Redesigning a minibinder for a terminase small subunit

The target is the terminase small subunit of Frigoriglobus tundricola.

Target sequence: MALNSRQLRFIAAYLQGLREGTPCATTAYLSAGYRASRESAHASASRLLASEPVQQLVRPAAQAIEAARLQQVRGLEAMRDQIMEQYGSAPVHTE

Starting binder: SKELREAKLKELQALNRQSEKYYGEVKRAAKRFTGPDGPTPEDAAKILRKIEEALEIQRELRRARREFMKALA

Here is the predicted structure of the unmutated complex.
Amino acid sequence: MALNSRQLRFIAAYLQGLREGTPCATTAYLSAGYRASRESAHASASRLLASEPVQQLVRPAAQAIEAARLQQVRGLEAMRDQIMEQYGSAPVHTE
Amino acid sequence: SKELREAKLKELQALNRQSEKYYGEVKRAAKRFTGPDGPTPEDAAKILRKIEEALEIQRELRRARREFMKALA
């Protein structure tokens, strides 16, 4: 099912929040140009986010964002392990 | 629940800024580790401390993201 430009703006705004670690469907809904009070926008934004056409784009993008975060952690752990293997982590660093 | 969501949002924003700062510091320090001179033992200890701090922040971010998503429910 095709998405209109407002729905695409909603998705982009929501995903940007997700990349920053602060996703908020209501904020994305209002920033996409929907005219609504913030209170009424909460329900509408939740329905839009849960809709299948939106989820078809959001779900894989959210998975990719989480995978990138995990890879960052794995990179830090690998670097720590390499340094510890070469230099150790003994309490006295003169060893 | 609006107050709770706002508090969790502010916590996440602060943790995100801290994460970017520490990750950048680790990357810059690590360049000396992989450079032609390599690290001294003191440099290695300093880099390890920075990595542990960055890893701790990542654990806090994961926890804070979970709490933020619960607050949206």
């Amino acid at each position: 099912m095709a998405l209109n430009s407002r729905q695409l703006r909603f998705i982009a705004a929501y995903l940007q929040g997700l990349r920053e670690g602060t996703p908020c469907a209501t904020t994305a809904y209002l920033s996409a140009g929907y005219r609504a009070s913030r209170e009424s926008a909460h329900a509408s934004a939740s329905r839009l986010l849960a809709s299948e056409p939106v989820q078809q784009l959001v779900r894989p993008a959210a998975q990719a964002i989480e995978a990138a975060r995990l890879q960052q952690v794995r990179g830090l752990e690998a670097m720590r392990d390499q340094i510890m293997e070469q230099y150790g982590s003994a309490p006295v660093h003169t060893e | 629940s609006k107050e709770l969501r706002e508090a969790k949002l502010k916590e996440l924003q602060a943790l995100n800024r801290q994460s970017e700062k520490y990750y950048g510091e680790v990357k810059r320090a690590a360049k000396r580790f992989t450079g032609p001179d390599g690290p001294t033992p003191e440099d290695a200890a300093k880099i390890l401390r920075k990595i542990e701090e960055a890893l701790e922040i990542q654990r806090e971010l994961r926890r804070a993201r979970r709490e933020f998503m619960k607050a949206l429910a």

All structures and binding effects described here are predicted by computation, and none has been measured.

Round 1. Ala30Arg and Gln58Asn replace binder residues that rest against the target's Met79 and Val73, respectively. The variant ranks worse than its parent sequence, the starting binder. No reliable binding mode emerges; arginine may crowd the interface, or the shorter amide may fit less well.

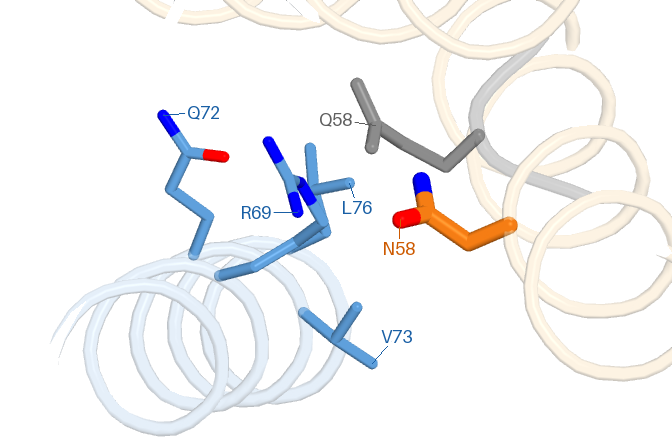
Gln58Asn, with the old side chain gray, the new one orange, and target Arg69, Gln72, Val73 and Leu76 blue. In every panel, a dashed line is a polar contact in that particular model; the text follows the consensus of the predictions, so the two can differ.

Round 2. Ala54Ser alters a contact with target Leu76, and Arg65Asp reverses a positive charge beside target Arg69. The pair is expected to reduce affinity. Ser54 keeps its contact, but the binder shifts: Asp65 forms a salt bridge with target Arg19, and binder Leu9 and Phe68 leave target Thr22. The shift may cost more than relieving the repulsion gains.

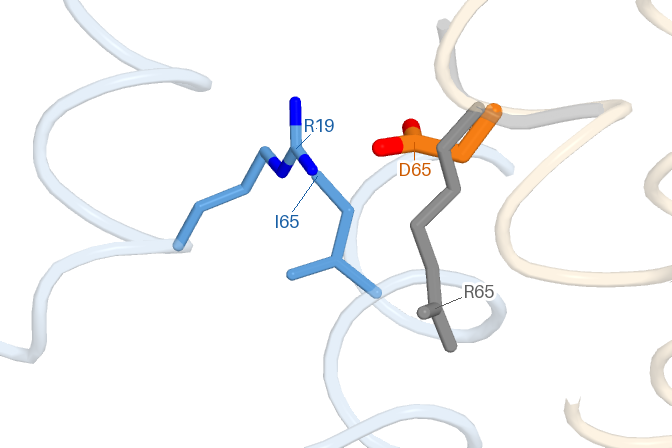
Arg65Asp near target Arg19 and Ile65, with the old binder superimposed on the new pose.

Round 3. Ile51Val trims a side chain lying among target Leu76, Met79 and Arg80, Glu52Phe removes a salt bridge to Arg80, and Ala54Glu changes another Leu76 contact. This ranks far worse. The binder cannot be placed reliably, perhaps because glutamate brings bulk and charge against a hydrophobic leucine.

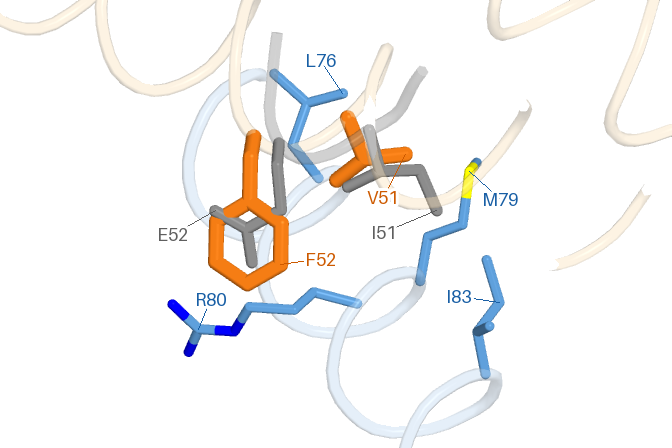
Ile51Val and Glu52Phe with target Leu76, Met79, Arg80 and Ile83.

Round 4. Ala30Gly deletes the methyl group touching target Met79, while Arg65Asn neutralizes the neighbor of target Arg69. Predicted affinity falls. The complex is uncertain, but glycine may loosen the first helix, and asparagine lacks arginine's reach.

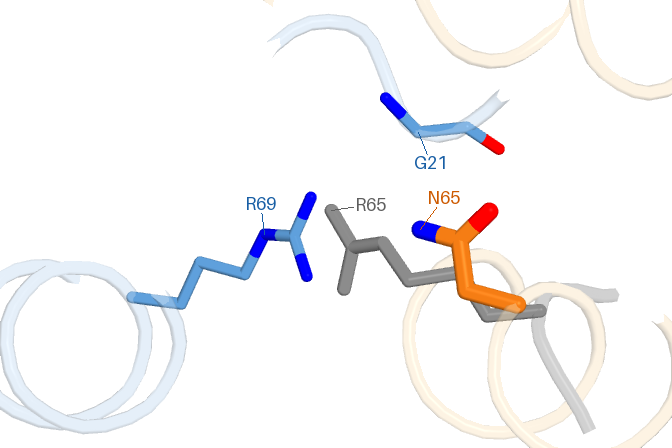
Arg65Asn overlaid on the earlier pose, beside target Gly21 and Arg69.

Round 5. Phe33Arg replaces a ring lying against target Ile83 and Tyr87, and Arg62His changes a residue without a consistent partner. The result ranks worse. It has no well-defined binding mode, plausibly because a charged chain is a poor cover for that nonpolar surface.

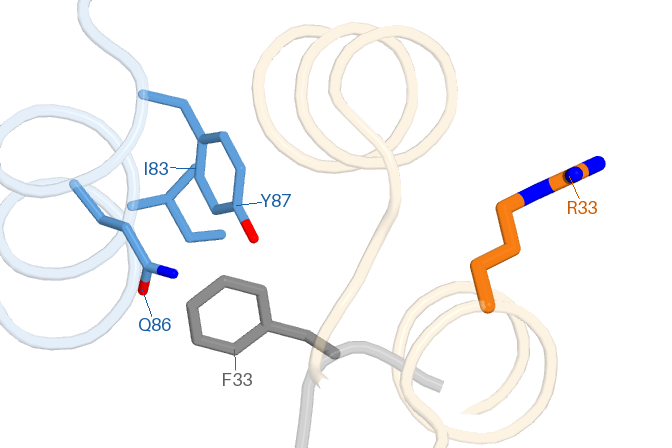
Phe33Arg overlaid on the earlier pose, with target Ile83, Gln86 and Tyr87.

Round 6. Phe33Ile changes the same ring, and Ile51Trp enlarges the residue among target Leu76, Met79 and Arg80. Together they are expected to reduce affinity greatly. Docking is unresolved; tryptophan may be too large to fit between the helices.

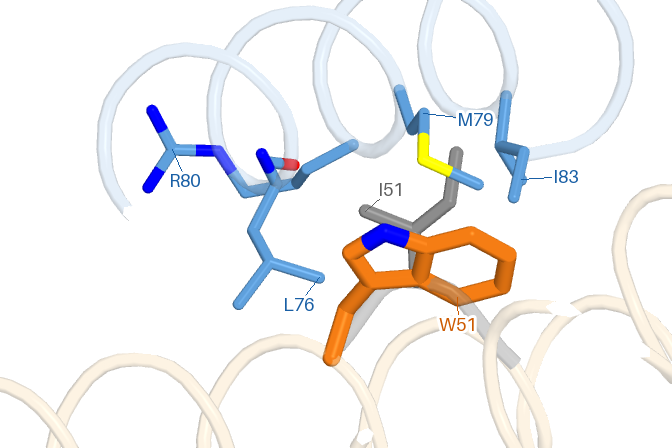
Ile51Trp with target Leu76, Met79, Arg80 and Ile83.

Round 7. The substitutions are Gln13Arg, Phe68Tyr and Leu72Val. Gln13 has no regular partner, Phe68 lies on the target loop at Thr22 and Pro23, and Leu72 grazes Pro23. The variant ranks better and becomes the parent sequence. Tyr68 keeps the ring contacts and adds a hydrogen bond to the Pro23 backbone, while Arg13 stays free and Val72 brushes target Pro23 and His42. The new bond is a plausible cause, though it is not tested alone.

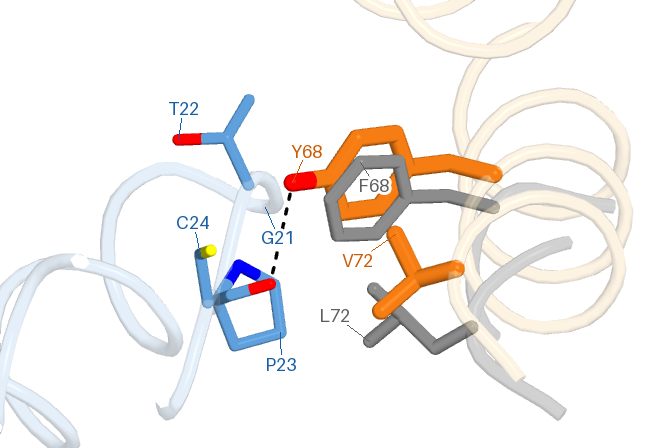
Phe68Tyr and Leu72Val beside target Gly21, Thr22, Pro23 and Cys24.

Round 8. Pro41Phe changes a residue with no lasting target contact, and Arg62Ile one that only skims target Val73. This ranks far worse. No dependable complex forms in the prediction, and the old contacts do not explain why.

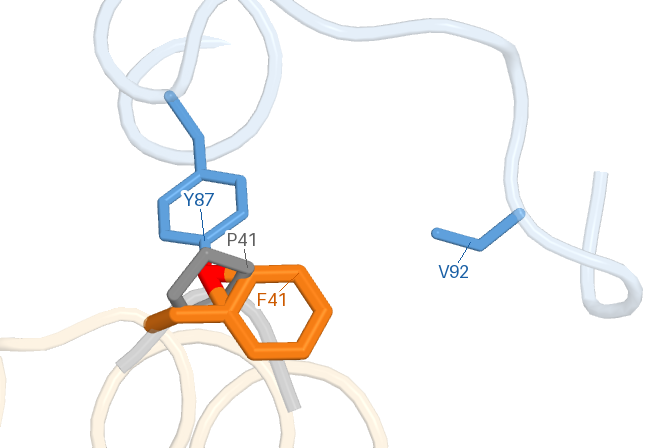
Pro41Phe with target Tyr87 and Val92.

Round 9. Leu12Tyr alters a contact with target Thr22, while Pro39Val and Ala44Glu replace residues touching target Tyr87. A large loss of affinity is expected. The binder's position is uncertain; losing the rigid proline or adding a carboxylate could spoil the seat for Tyr87.

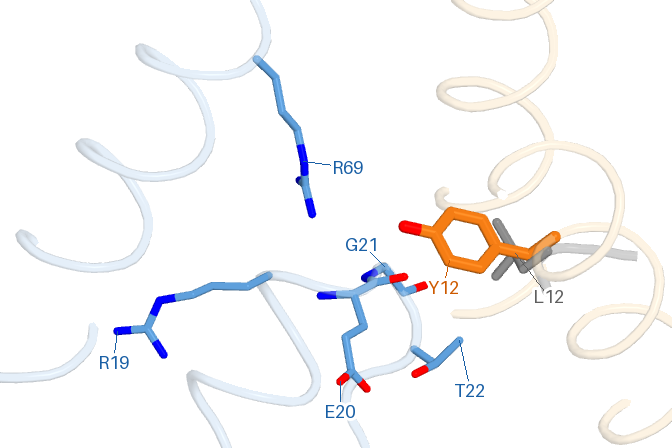
Leu12Tyr overlaid on the earlier pose, near target Glu20, Gly21 and Thr22.

Round 10. Leu48Phe, Ile51Trp and Tyr68Gln come together. Leu48 touches target Arg80, Ile83 and Met84, Ile51 covers the adjacent patch, and Tyr68 holds the target loop. The variant ranks far worse. It lacks a credible binding mode, consistent with crowding by tryptophan or loss of the tyrosine ring.

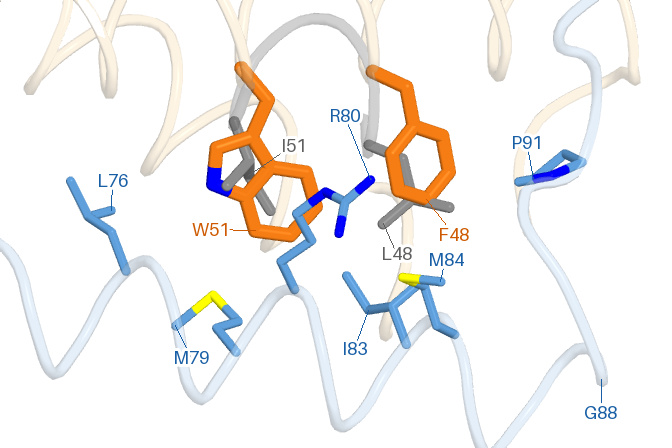
Leu48Phe and Ile51Trp against target Leu76, Met79, Arg80, Ile83 and Met84.

Round 11. Ala54Ile enlarges the residue facing target Leu76, and Arg65Tyr replaces one touching target Gly21 and Arg69. These are expected to reduce affinity sharply. The new contacts cannot be assigned, but a branched side chain at position 54 may push the helices apart.

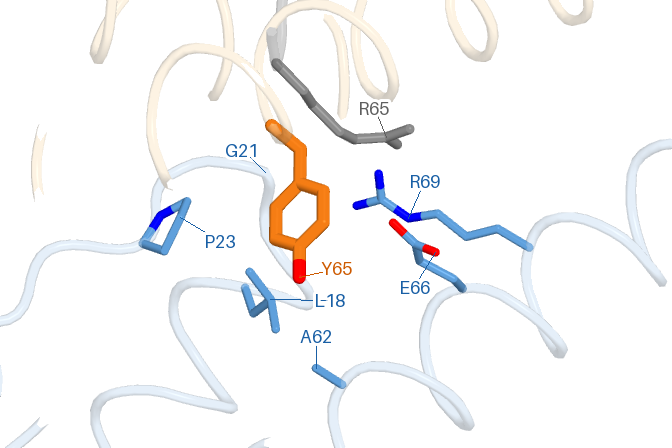
Arg65Tyr near target Gly21, Pro23, Glu66 and Arg69.

Round 12. Pro41Glu changes an unengaged residue, while Leu48Phe and Ile51Leu alter contacts along the target helix from Leu76 to Met84. The ranking is about the same, so the parent sequence stays. Glu41 meets target Tyr87 as binder Pro39 leaves it, Phe48 extends to target Ala90 and Pro91, and Leu51 keeps isoleucine's partners. Tolerance of Phe48 here suggests that the other substitutions caused the loss in round 10.

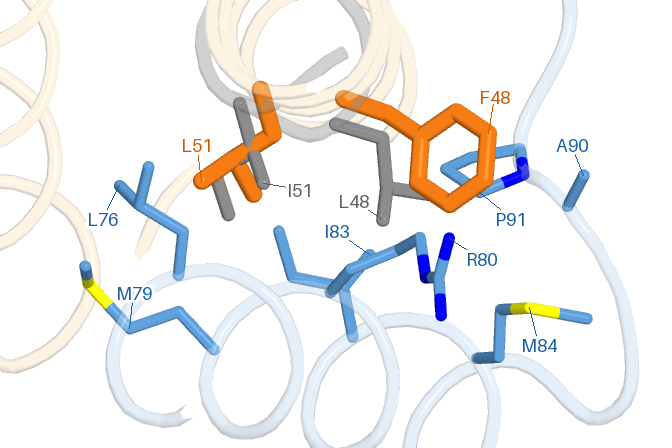
Leu48Phe and Ile51Leu with target Leu76, Arg80, Met84, Ala90 and Pro91.

Round 13. Leu9Met alters a contact with target Thr22, and Ile51Thr puts a smaller, more polar residue among target Leu76, Met79 and Arg80. The pair is expected to enhance affinity and is carried forward. Both positions keep their partners, and binder Leu48 reaches target Ala90. Threonine may let the helices settle together, although methionine could also contribute.

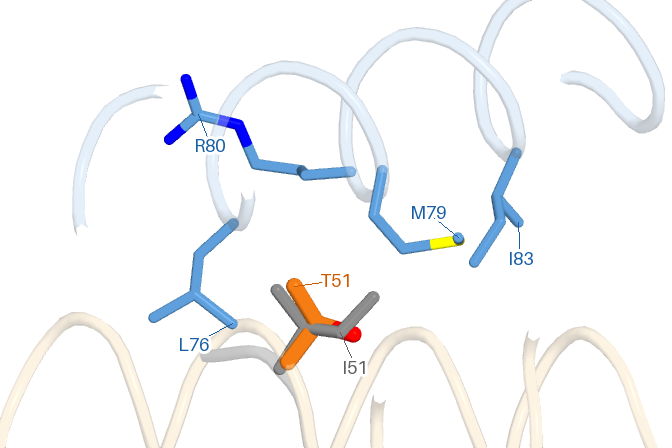
Ile51Thr among target Leu76, Met79, Arg80 and Ile83.

Round 14. Glu20Asp, in the binder's first helix, and Thr40Ser, in its loop, change residues with no persistent target contact. The variant ranks better and becomes the parent sequence. Neither new residue engages the target, and binder Leu48 loses target Ala90, so the contacts leave this gain unexplained.

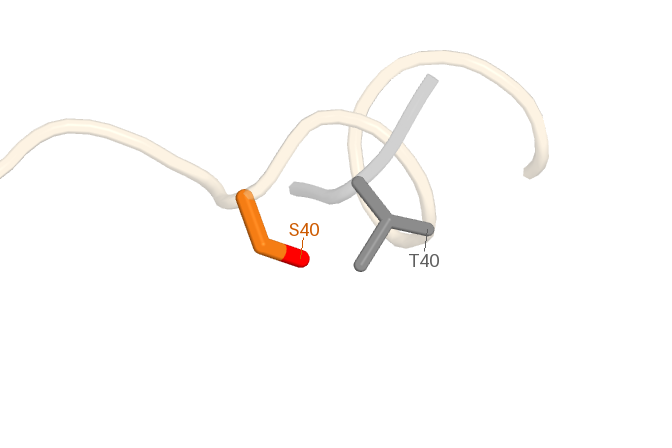
Thr40Ser, with no target residue near enough to draw.

Round 15. Ile47Leu reshapes a contact with target Ile83, and Gln58Asn shortens the residue touching target Val73. This ranks far worse. Both contacts survive, while target Met79 trades binder Phe33 for Ala30, which hardly explains so large a drop. Asn58 also appears in round 1, suggesting that glutamine's length matters.

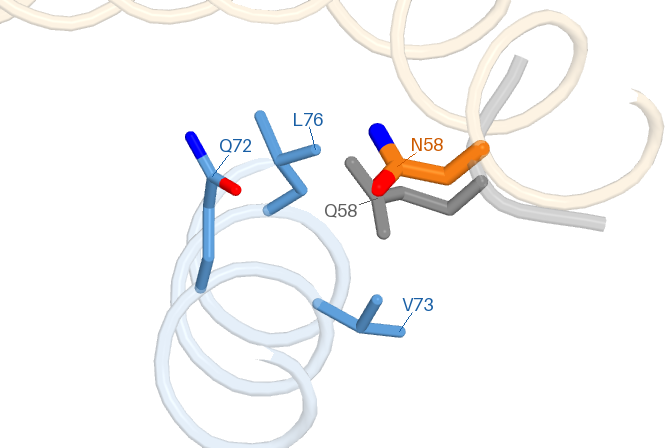
Gln58Asn beside target Gln72, Val73 and Leu76.

Round 16. Leu12Glu and Ile47Gln put polar groups where hydrophobic ones touch target Thr22 and Ile83, respectively. They are expected to reduce affinity substantially. No stable placement is predicted, possibly because nonpolar packing is lost at both ends of the interface.

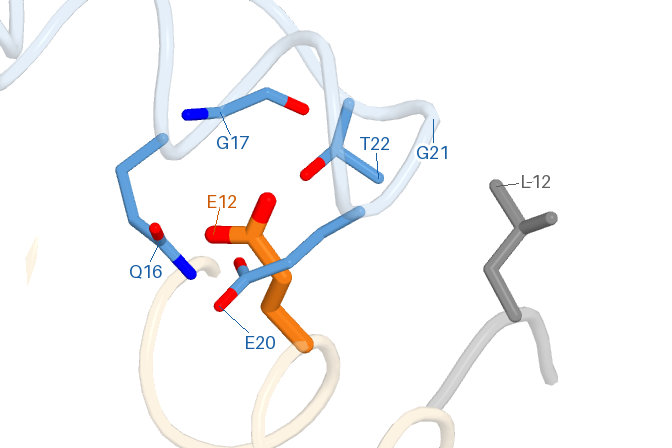
Leu12Glu overlaid on the earlier pose, near target Glu20, Gly21 and Thr22.

Round 17. Met9Ala and Leu12Thr shrink two residues touching target Thr22. The variant ranks better, and both substitutions are kept. Each still meets Thr22, and Thr12 adds target Gly21. Binder Gln58 gains a hydrogen bond to target Gln72, while Asn16 exchanges its bond to the target Glu20 backbone for simple packing. Smaller side chains may accommodate the target loop more comfortably.

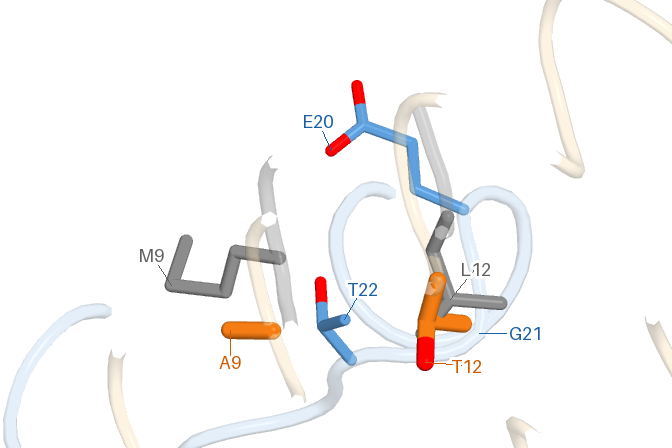
Leu12Thr and Met9Ala against target Glu20, Gly21 and Thr22.

Round 18. Phe33Trp enlarges the ring on target Gln82, Ile83 and Tyr87, and Tyr68Asn removes the one that covers and hydrogen-bonds to target Thr22 and Pro23. This is expected to reduce affinity. Trp33 gains a hydrogen bond to target Gln86, and Asn68 bonds to the target Gly21 backbone but gives up tyrosine's contacts. The new bonds probably cannot repay the lost packing.

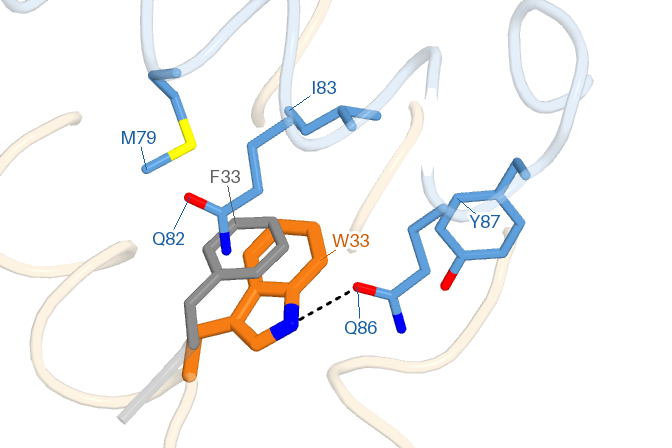
Phe33Trp with target Met79, Gln82, Ile83, Gln86 and Tyr87.

The best design comes from round 17 and ranks far better than the start, with a confidently predicted interface. It carries Leu9Ala, Leu12Thr, Gln13Arg, Glu20Asp, Thr40Ser, Ile51Thr, Phe68Tyr and Leu72Val.

Final binder: SKELREAKAKETRALNRQSDKYYGEVKRAAKRFTGPDGPSPEDAAKILRKTEEALEIQRELRRARREYMKAVA

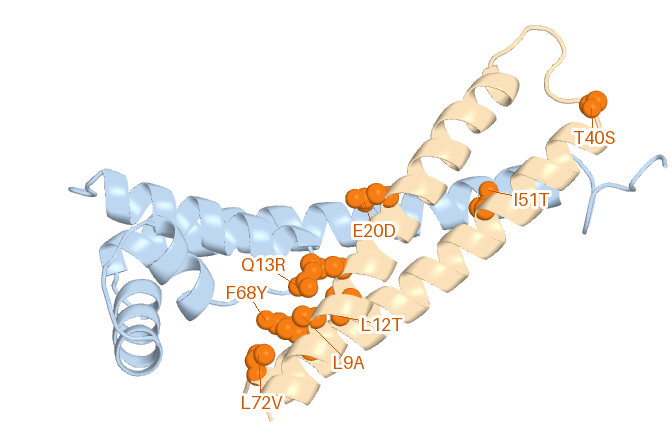
The final complex, with the target pale blue, the binder pale orange and side chains that differ from the start as orange spheres.

The predictions favor a mostly nonpolar binder face along the target from Val73 to Tyr87, although every preference is inferred from grouped substitutions. On the binder, that means Phe33, Ile47 and a large hydrophobic residue at 48, supported by Tyr23 and Leu55, with small alanines at 30 and 54 and a modest side chain such as threonine at 51. Pro39 and Ala44 seat target Tyr87, and Gln58 is long enough to bond to target Gln72.

At the target's Gly21 to Pro23 loop, the predictions favor small residues at binder positions 9 and 12, and a tyrosine at 68 that combines packing with backbone hydrogen bonds. They also favor keeping Arg65 despite the like charge of target Arg69. They disfavor tryptophan at 51, larger residues at 54, a shortened amide at 58, new charges at 12, 30, 33 or 44, and trading the ring at 68 for an amide.